Scientist: The target is the DUF4177 domain-containing protein from Persicitalea jodogahamensis: MSSYASAQVIMGDVNINDMPEVKICRLVATVKLFSSEVTAIIDYGQEIKQGGKSALLLDAATGKRREFKSLVDAINYMEANGWEFIDSFATTVSNQNLYHYHFRRKEGGK

The starting nanobody, numbered sequentially along its chain, is: DVQLVESGGGLVQPGGSLRLSCAASESIANYQYMAWYRQGPGEQRELVAVINPLDIPEYADSVKGRFTISRDNAKNMVYLLMSNLRPEDTAVYYCNRFGADPWGQGTQVTVSS

In silico complex, binder last:
Amino acid sequence: MSSYASAQVIMGDVNINDMPEVKICRLVATVKLFSSEVTAIIDYGQEIKQGGKSALLLDAATGKRREFKSLVDAINYMEANGWEFIDSFATTVSNQNLYHYHFRRKEGGK
Amino acid sequence: DVQLVESGGGLVQPGGSLRLSCAASESIANYQYMAWYRQGPGEQRELVAVINPLDIPEYADSVKGRFTISRDNAKNMVYLLMSNLRPEDTAVYYCNRFGADPWGQGTQVTVSS
């Protein structure tokens, strides 16, 4: 028996899955320095100043920042939560890579 | 060249707190790493805290839960709030752009009863 929780992509008190006007989002990820885990923010078109903490992707169960085992783990998380991967690119900041992944909301084919 | 000046060090008892400050000569508002390092007597300089380009902090295991890195982009300041200090935290503390030359003079923190 499987159960499906409501799809959730949460930053602060915002769940973008509850915002149907948001069609595209961008996950911006970096690999941690003290481990191989990945942290990320979500750009859904909101006003962001200086990378703001309110864009930090959270674990819905704990309310703490969501960490991923790898960059692909983050992509699979978005896919499992109703977002289809489109493309990616990397930029370099201070000799460290930022990874940008674009997603489109899955409309259920309807 | 960014110039970085550390301050706020001093003598403190075990369990005490200090807030270190780092003044930058130019804007630090972008997606750059800012970090705190420390160097104890006879030891190599080690990374203890960093704010990554996404403005997300990371900490070495030895200070996690006790130290908090932050920045104030309007003032071009980086801070290290140190709490529950231990004698092994005694070191010269340096603020840096993630290992880039040049380095500041550092600020001495001494934890002693």

All structures and binding changes here come from computational prediction, not measurement.

Would ordering L54→F with D55→S give me a better binder?

Colleague: Yes, a better one is predicted, and it becomes the template, the design we build on. In CDR2, L54 lies against target T30, A40 and I41. The larger phenylalanine keeps these and reaches V28, A29, T39 and L56, while S55 gives up only a faint touch on target Q50 and G51. Nearby, binder N52 gains a hydrogen bond to target T39. Fuller coverage of the target's strands probably helps, though the replacements are not tested separately.

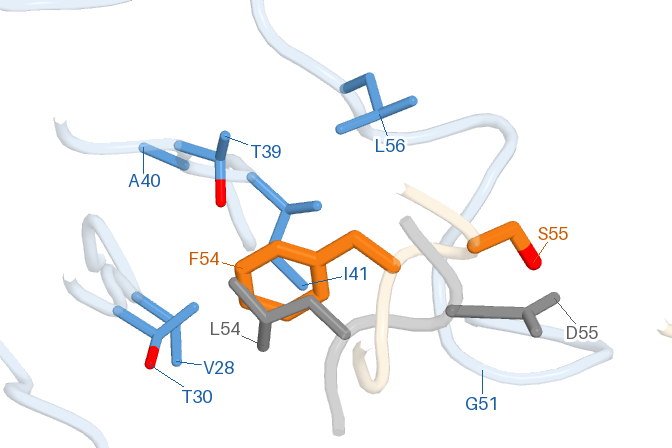
L54→F and D55→S near target V28, T30, I41 and G51, with old side chains gray, new ones orange and target residues blue. The close-ups each come from a single predicted structure, whose polar contacts are dashed; the description keeps to bonds found in a majority of the models.

Scientist: Does A29→S with F54→D outperform the template?

Colleague: No, it is predicted to underperform badly, with no reliable bound arrangement. Binder A29 has no stable contact to lose, so I suspect the exchange of F54's ring for a small, charged group that is costly to bury.

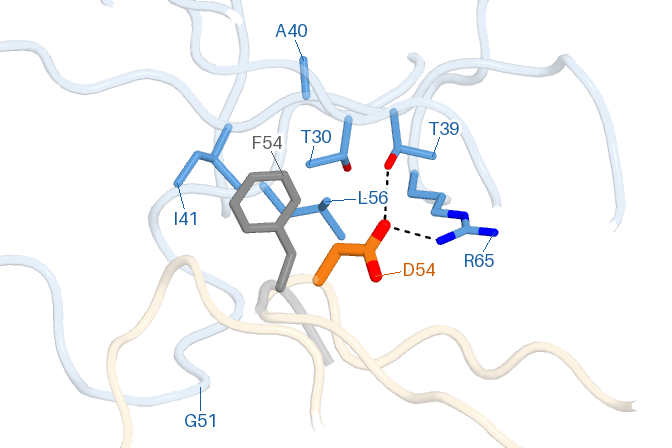
F54→D among target T30, T39, A40 and I41.

Scientist: Which way does binding move with S55→E and E58→M?

Colleague: Sharply downward in the prediction, and the binder's placement becomes uncertain. Binder S55 has no lasting partner, but E58 hydrogen-bonds to the backbone of target L33 and F34. Methionine cannot reproduce those bonds, a plausible cause, although the new charge at 55 may contribute.

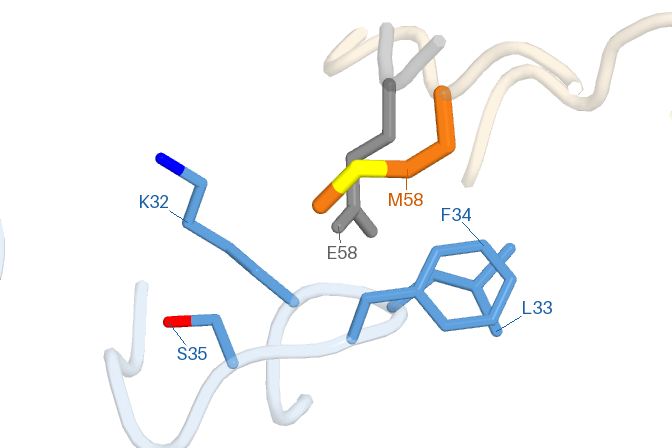
E58→M beside target K32, L33, F34 and S35.

Scientist: What's the verdict on Y33→L?

Colleague: Favourable: predicted binding improves, and this becomes the template. In CDR1, Y33 hydrogen-bonds to target T30 and rests against S94 and Q96, whereas leucine keeps only Q96. Elsewhere, binder I28 gains a backbone hydrogen bond to target Q50, binder P53 meets target Q96, and binder F98 shifts from target S94 to N95. The smaller side chain may let the surrounding loops settle better.

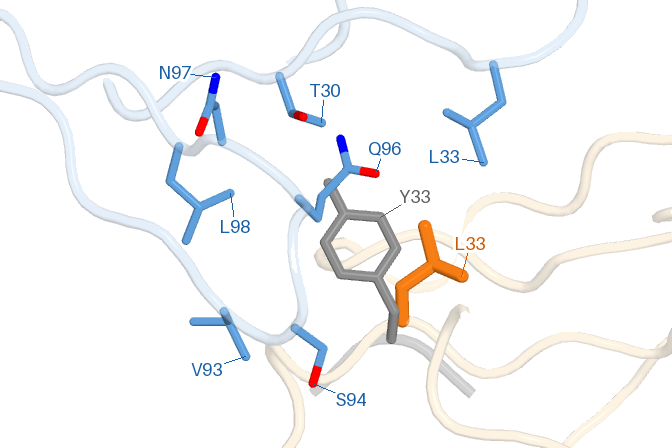
Y33→L with target T30, S94 and Q96.

Scientist: Is V50→P with E58→Q an improvement?

Colleague: No, it's a large predicted step backward, without a dependable model of the complex. In the template, binder V50 touches target L33 and E58 bonds to that same loop's backbone. Proline may distort the binder, and neutral glutamine may accept hydrogen bonds less strongly than glutamate. Either could be responsible.

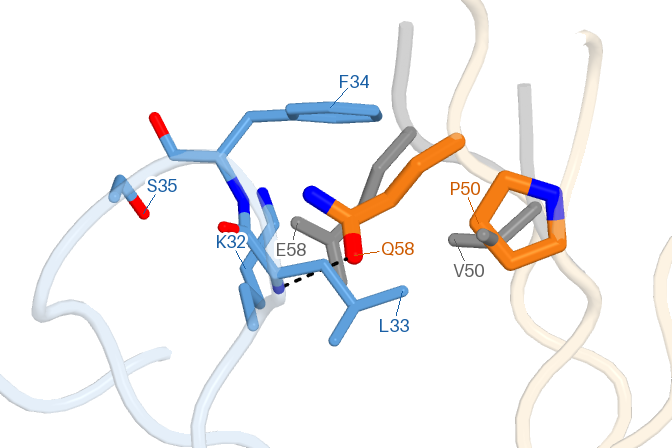
V50→P and E58→Q near target K32, L33 and F34.

Scientist: True or false: with Y59→F, the binder no longer binds as well as the template.

Colleague: False; it is expected to bind about as well, and the template stays. Either ring only grazes target F34, so the hydroxyl appears dispensable.

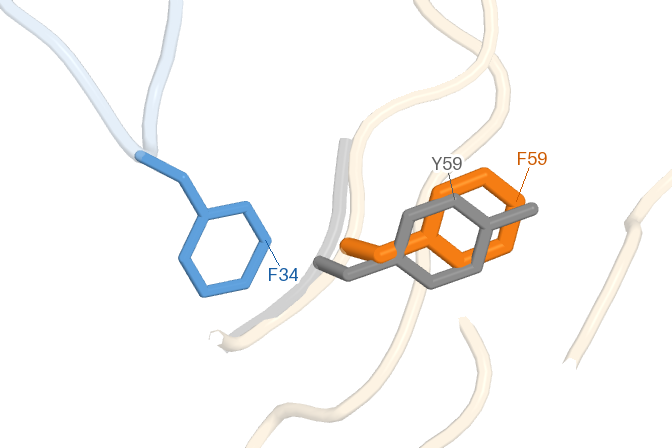
Y59→F beside target F34.

Scientist: Would ordering Q32→Y with F54→D get me a better binder?

Colleague: No, a far worse one by prediction, with no clear docking position. Binder Q32 normally contacts target V93 and hydrogen-bonds to S94. Tyrosine might disrupt that, but losing F54's nonpolar packing could be enough on its own.

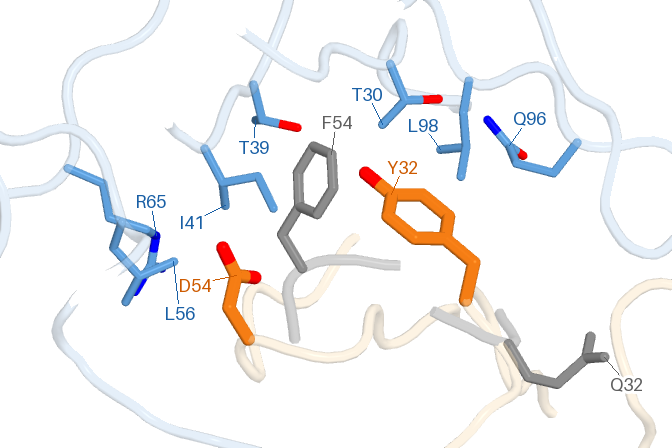
F54→D and Q32→Y laid onto the earlier design's pose, with target T30, I41, Q96 and L98.

Scientist: Does Y59→F with F98→Y outperform the template?

Colleague: Yes, it does in the prediction, and both replacements enter the template. F59 still only brushes target F34. In CDR3, Y98 keeps phenylalanine's contacts with target L33 and N95, adding Q96 and a backbone hydrogen bond to N95. Since Y59→F alone is neutral, F98→Y probably supplies the gain, its more polar ring perhaps suiting this mix of leucine and amides.

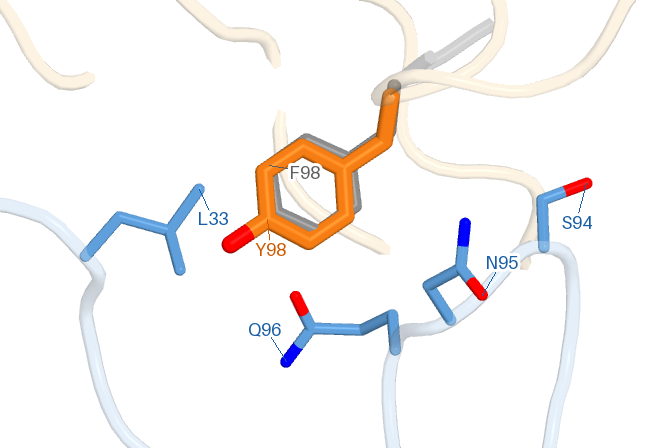
F98→Y among target L33, S94, N95 and Q96.

Scientist: In which direction does F54→Y take binding?

Colleague: Steeply downward, as computed, and no trustworthy complex emerges. Binder F54 fits against target V28, A29, T30, T39, A40, I41 and L98. I infer that this site has no room, or no polar partner, for an added hydroxyl.

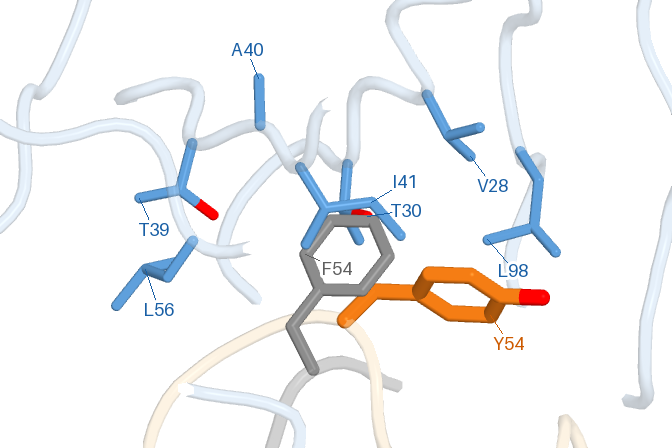
F54→Y with target V28, T30, I41 and L98.

Scientist: What's the verdict on I28→L with S55→D?

Colleague: Neutral. Predicted binding is about unchanged, so the template stays. Binder position 28 trades its backbone hydrogen bond to target Q50 for a glancing contact. Position 55 skims target G51 as serine, and Q50 too as aspartate, while binder F54 picks up target L56. These shifts may be minor or may cancel.

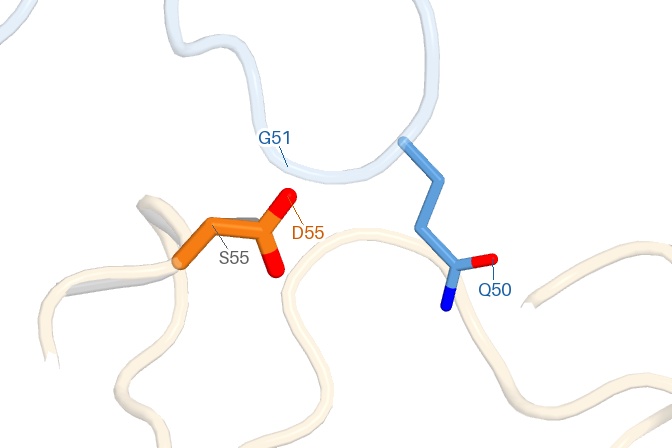
S55→D near target Q50 and G51.

Scientist: Is N30→G with F54→D an improvement over the template?

Colleague: No, the prediction is a major step backward, leaving the binding geometry unresolved. Glycine removes the binder side chain that hydrogen-bonds to target G51's backbone. Its share is unclear, because F54→D accompanies a severe loss with each partner replacement, making aspartate the common suspect.

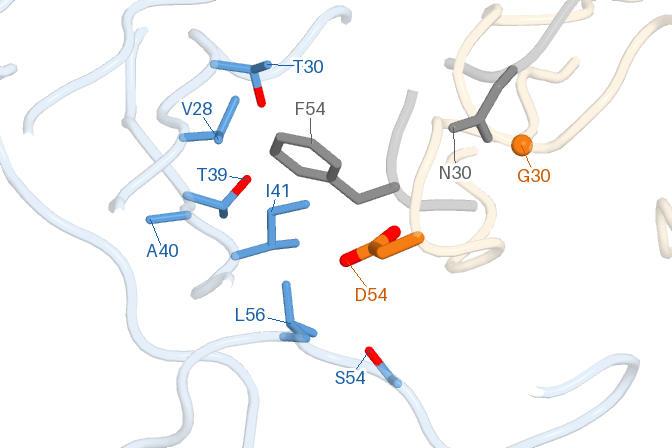
F54→D and N30→G with target V28, T30, T39 and I41.

Scientist: True or false: with P53→L, binding falls short of the template's.

Colleague: True, it is predicted to bind far less well. Binder P53 nestles against target T30, Q96 and L98, whereas leucine scarcely reaches G51. Binder Y31 also loses its packing, and Q32 its hydrogen bond. Proline's compact, rigid ring may shape CDR2 so that CDR1 can engage too.

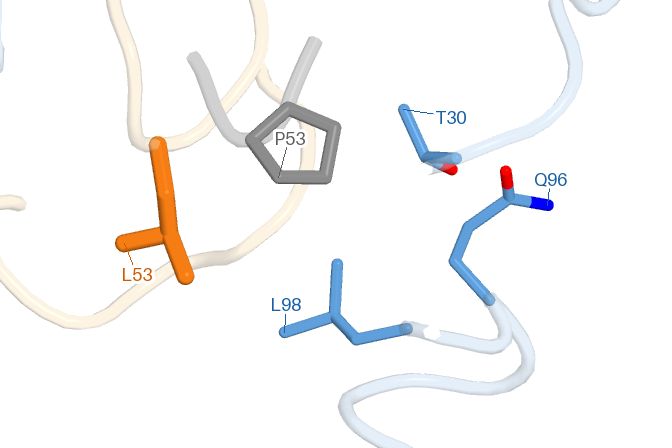
P53→L with target T30, Q96 and L98.

Scientist: Would ordering Q32→R give me a better binder than I have now?

Colleague: No, expect a much worse one. Glutamine lies against target V93 and hydrogen-bonds to S94, while arginine hardly meets either, and binder P53 loses target T30. The longer, charged side chain seems a poor match for this uncharged patch.

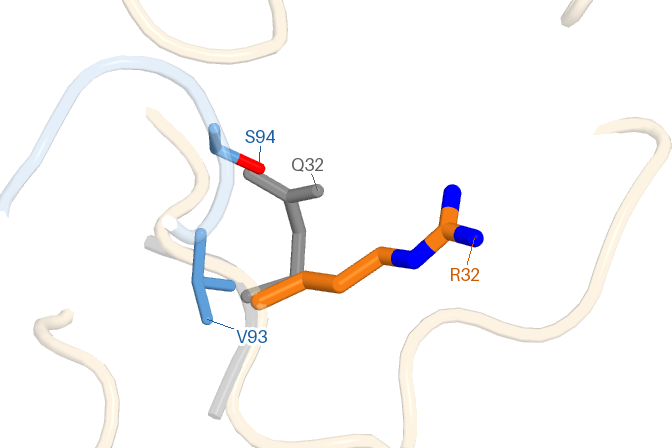
Q32→R beside target V93 and S94.

Scientist: Does I56→S with A100→Y outperform the template?

Colleague: No, it underperforms heavily in the prediction and cannot be placed with confidence. Binder I56 leans on target T39, L56 and R65, packing that small, polar serine probably cannot supply. Binder A100 sits just at the edge of target S94 and N95, where tyrosine might crowd. The effects can't be separated.

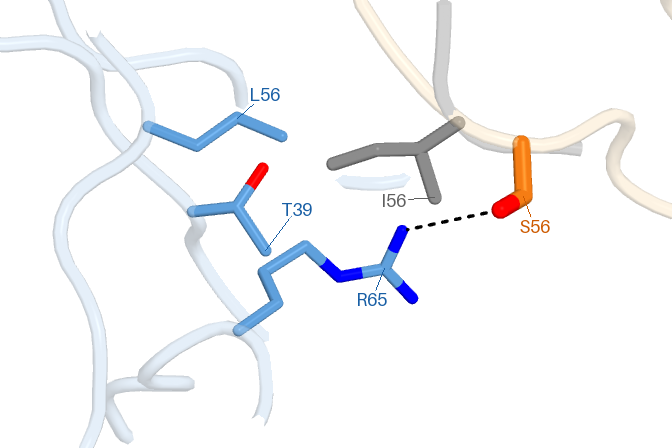
I56→S with target T39, L56 and R65.

Scientist: For Y31→M, what is the direction of any change?

Colleague: Downward: modelled binding deteriorates. The binder's tyrosine covers target I41 and L98, but methionine merely brushes V93, and binder P53 loses target T30. A flexible chain apparently cannot replace a broad ring on these nonpolar residues.

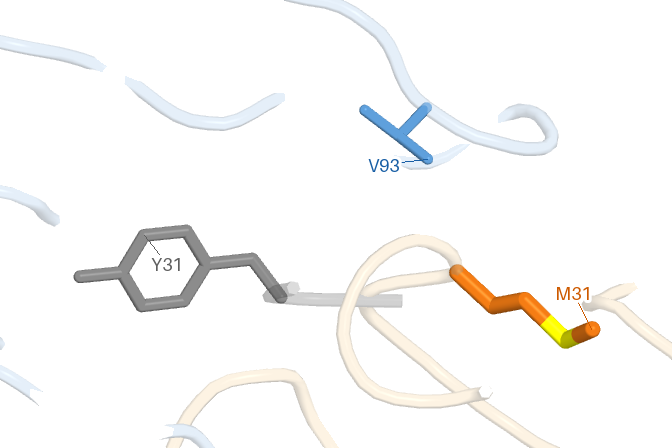
Y31→M near target V93, with the old binder laid onto the new pose.

Scientist: What's the verdict on F54→N?

Colleague: Unfavourable, with far weaker predicted binding. Asparagine hydrogen-bonds to target V28's backbone but keeps only I41 of the ring's packing partners. Binder Y31 also slips from target I41 and L98 to V93. The new polar bond seems poor compensation for the lost hydrophobic contact.

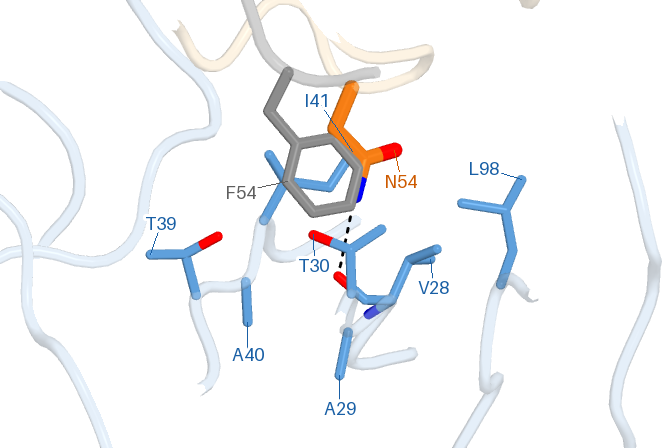
F54→N among target V28, T30, T39 and I41.

Scientist: Is N30→K an improvement?

Colleague: No, it's a big step backward in predicted binding. Asparagine bonds to target G51's backbone, whereas lysine bonds to the backbone of I48 and lies against that residue. Meanwhile binder P53 loses target T30, and binder I56 loses target T39. The new attachment may draw CDR2 out of position.

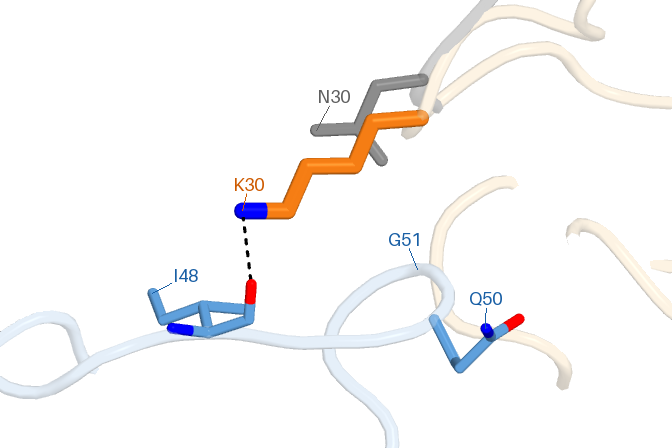
N30→K near target I48, Q50 and G51.

Scientist: Which design comes out best?

Colleague: The one carrying Y33→L, L54→F, D55→S, Y59→F and F98→Y. It has a confidently modelled interface and is predicted to bind far better than the start: DVQLVESGGGLVQPGGSLRLSCAASESIANYQLMAWYRQGPGEQRELVAVINPFSIPEFADSVKGRFTISRDNAKNMVYLLMSNLRPEDTAVYYCNRYGADPWGQGTQVTVSS

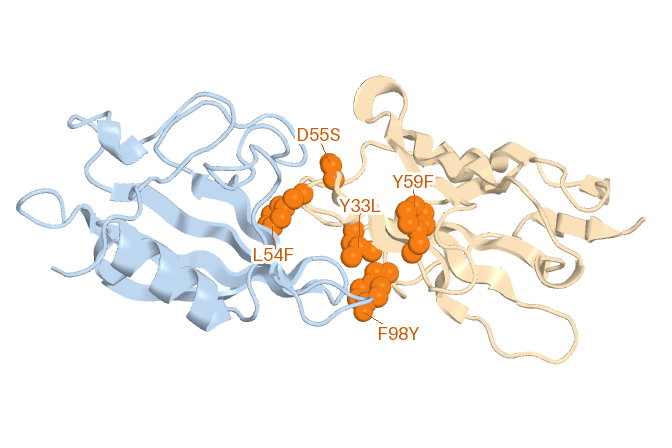
The whole final complex, with the target pale blue, the binder pale orange and side chains that differ from the start as orange spheres.

Scientist: What does this target want from a binder?

Colleague: The predictions favor phenylalanine at binder position 54, against the target strands bearing V28 and I41, surrounded by compact P53, aromatic Y31 and probably hydrophobic I56. They prefer leucine to tyrosine at binder 33, and apparently tyrosine at 98, beside target N95 and Q96. The favored polar contacts are binder N30 to target G51's backbone, binder Q32 to target S94, and binder E58 to the backbone of target L33 and F34, though the evidence for E58 comes only from paired replacements.

Binder positions 28, 55 and 59 appear to tolerate modest changes. The predictions argue against polar groups at 54, even tyrosine's hydroxyl, long positive side chains at 30 or 32, and giving up the rings at 31 or 53.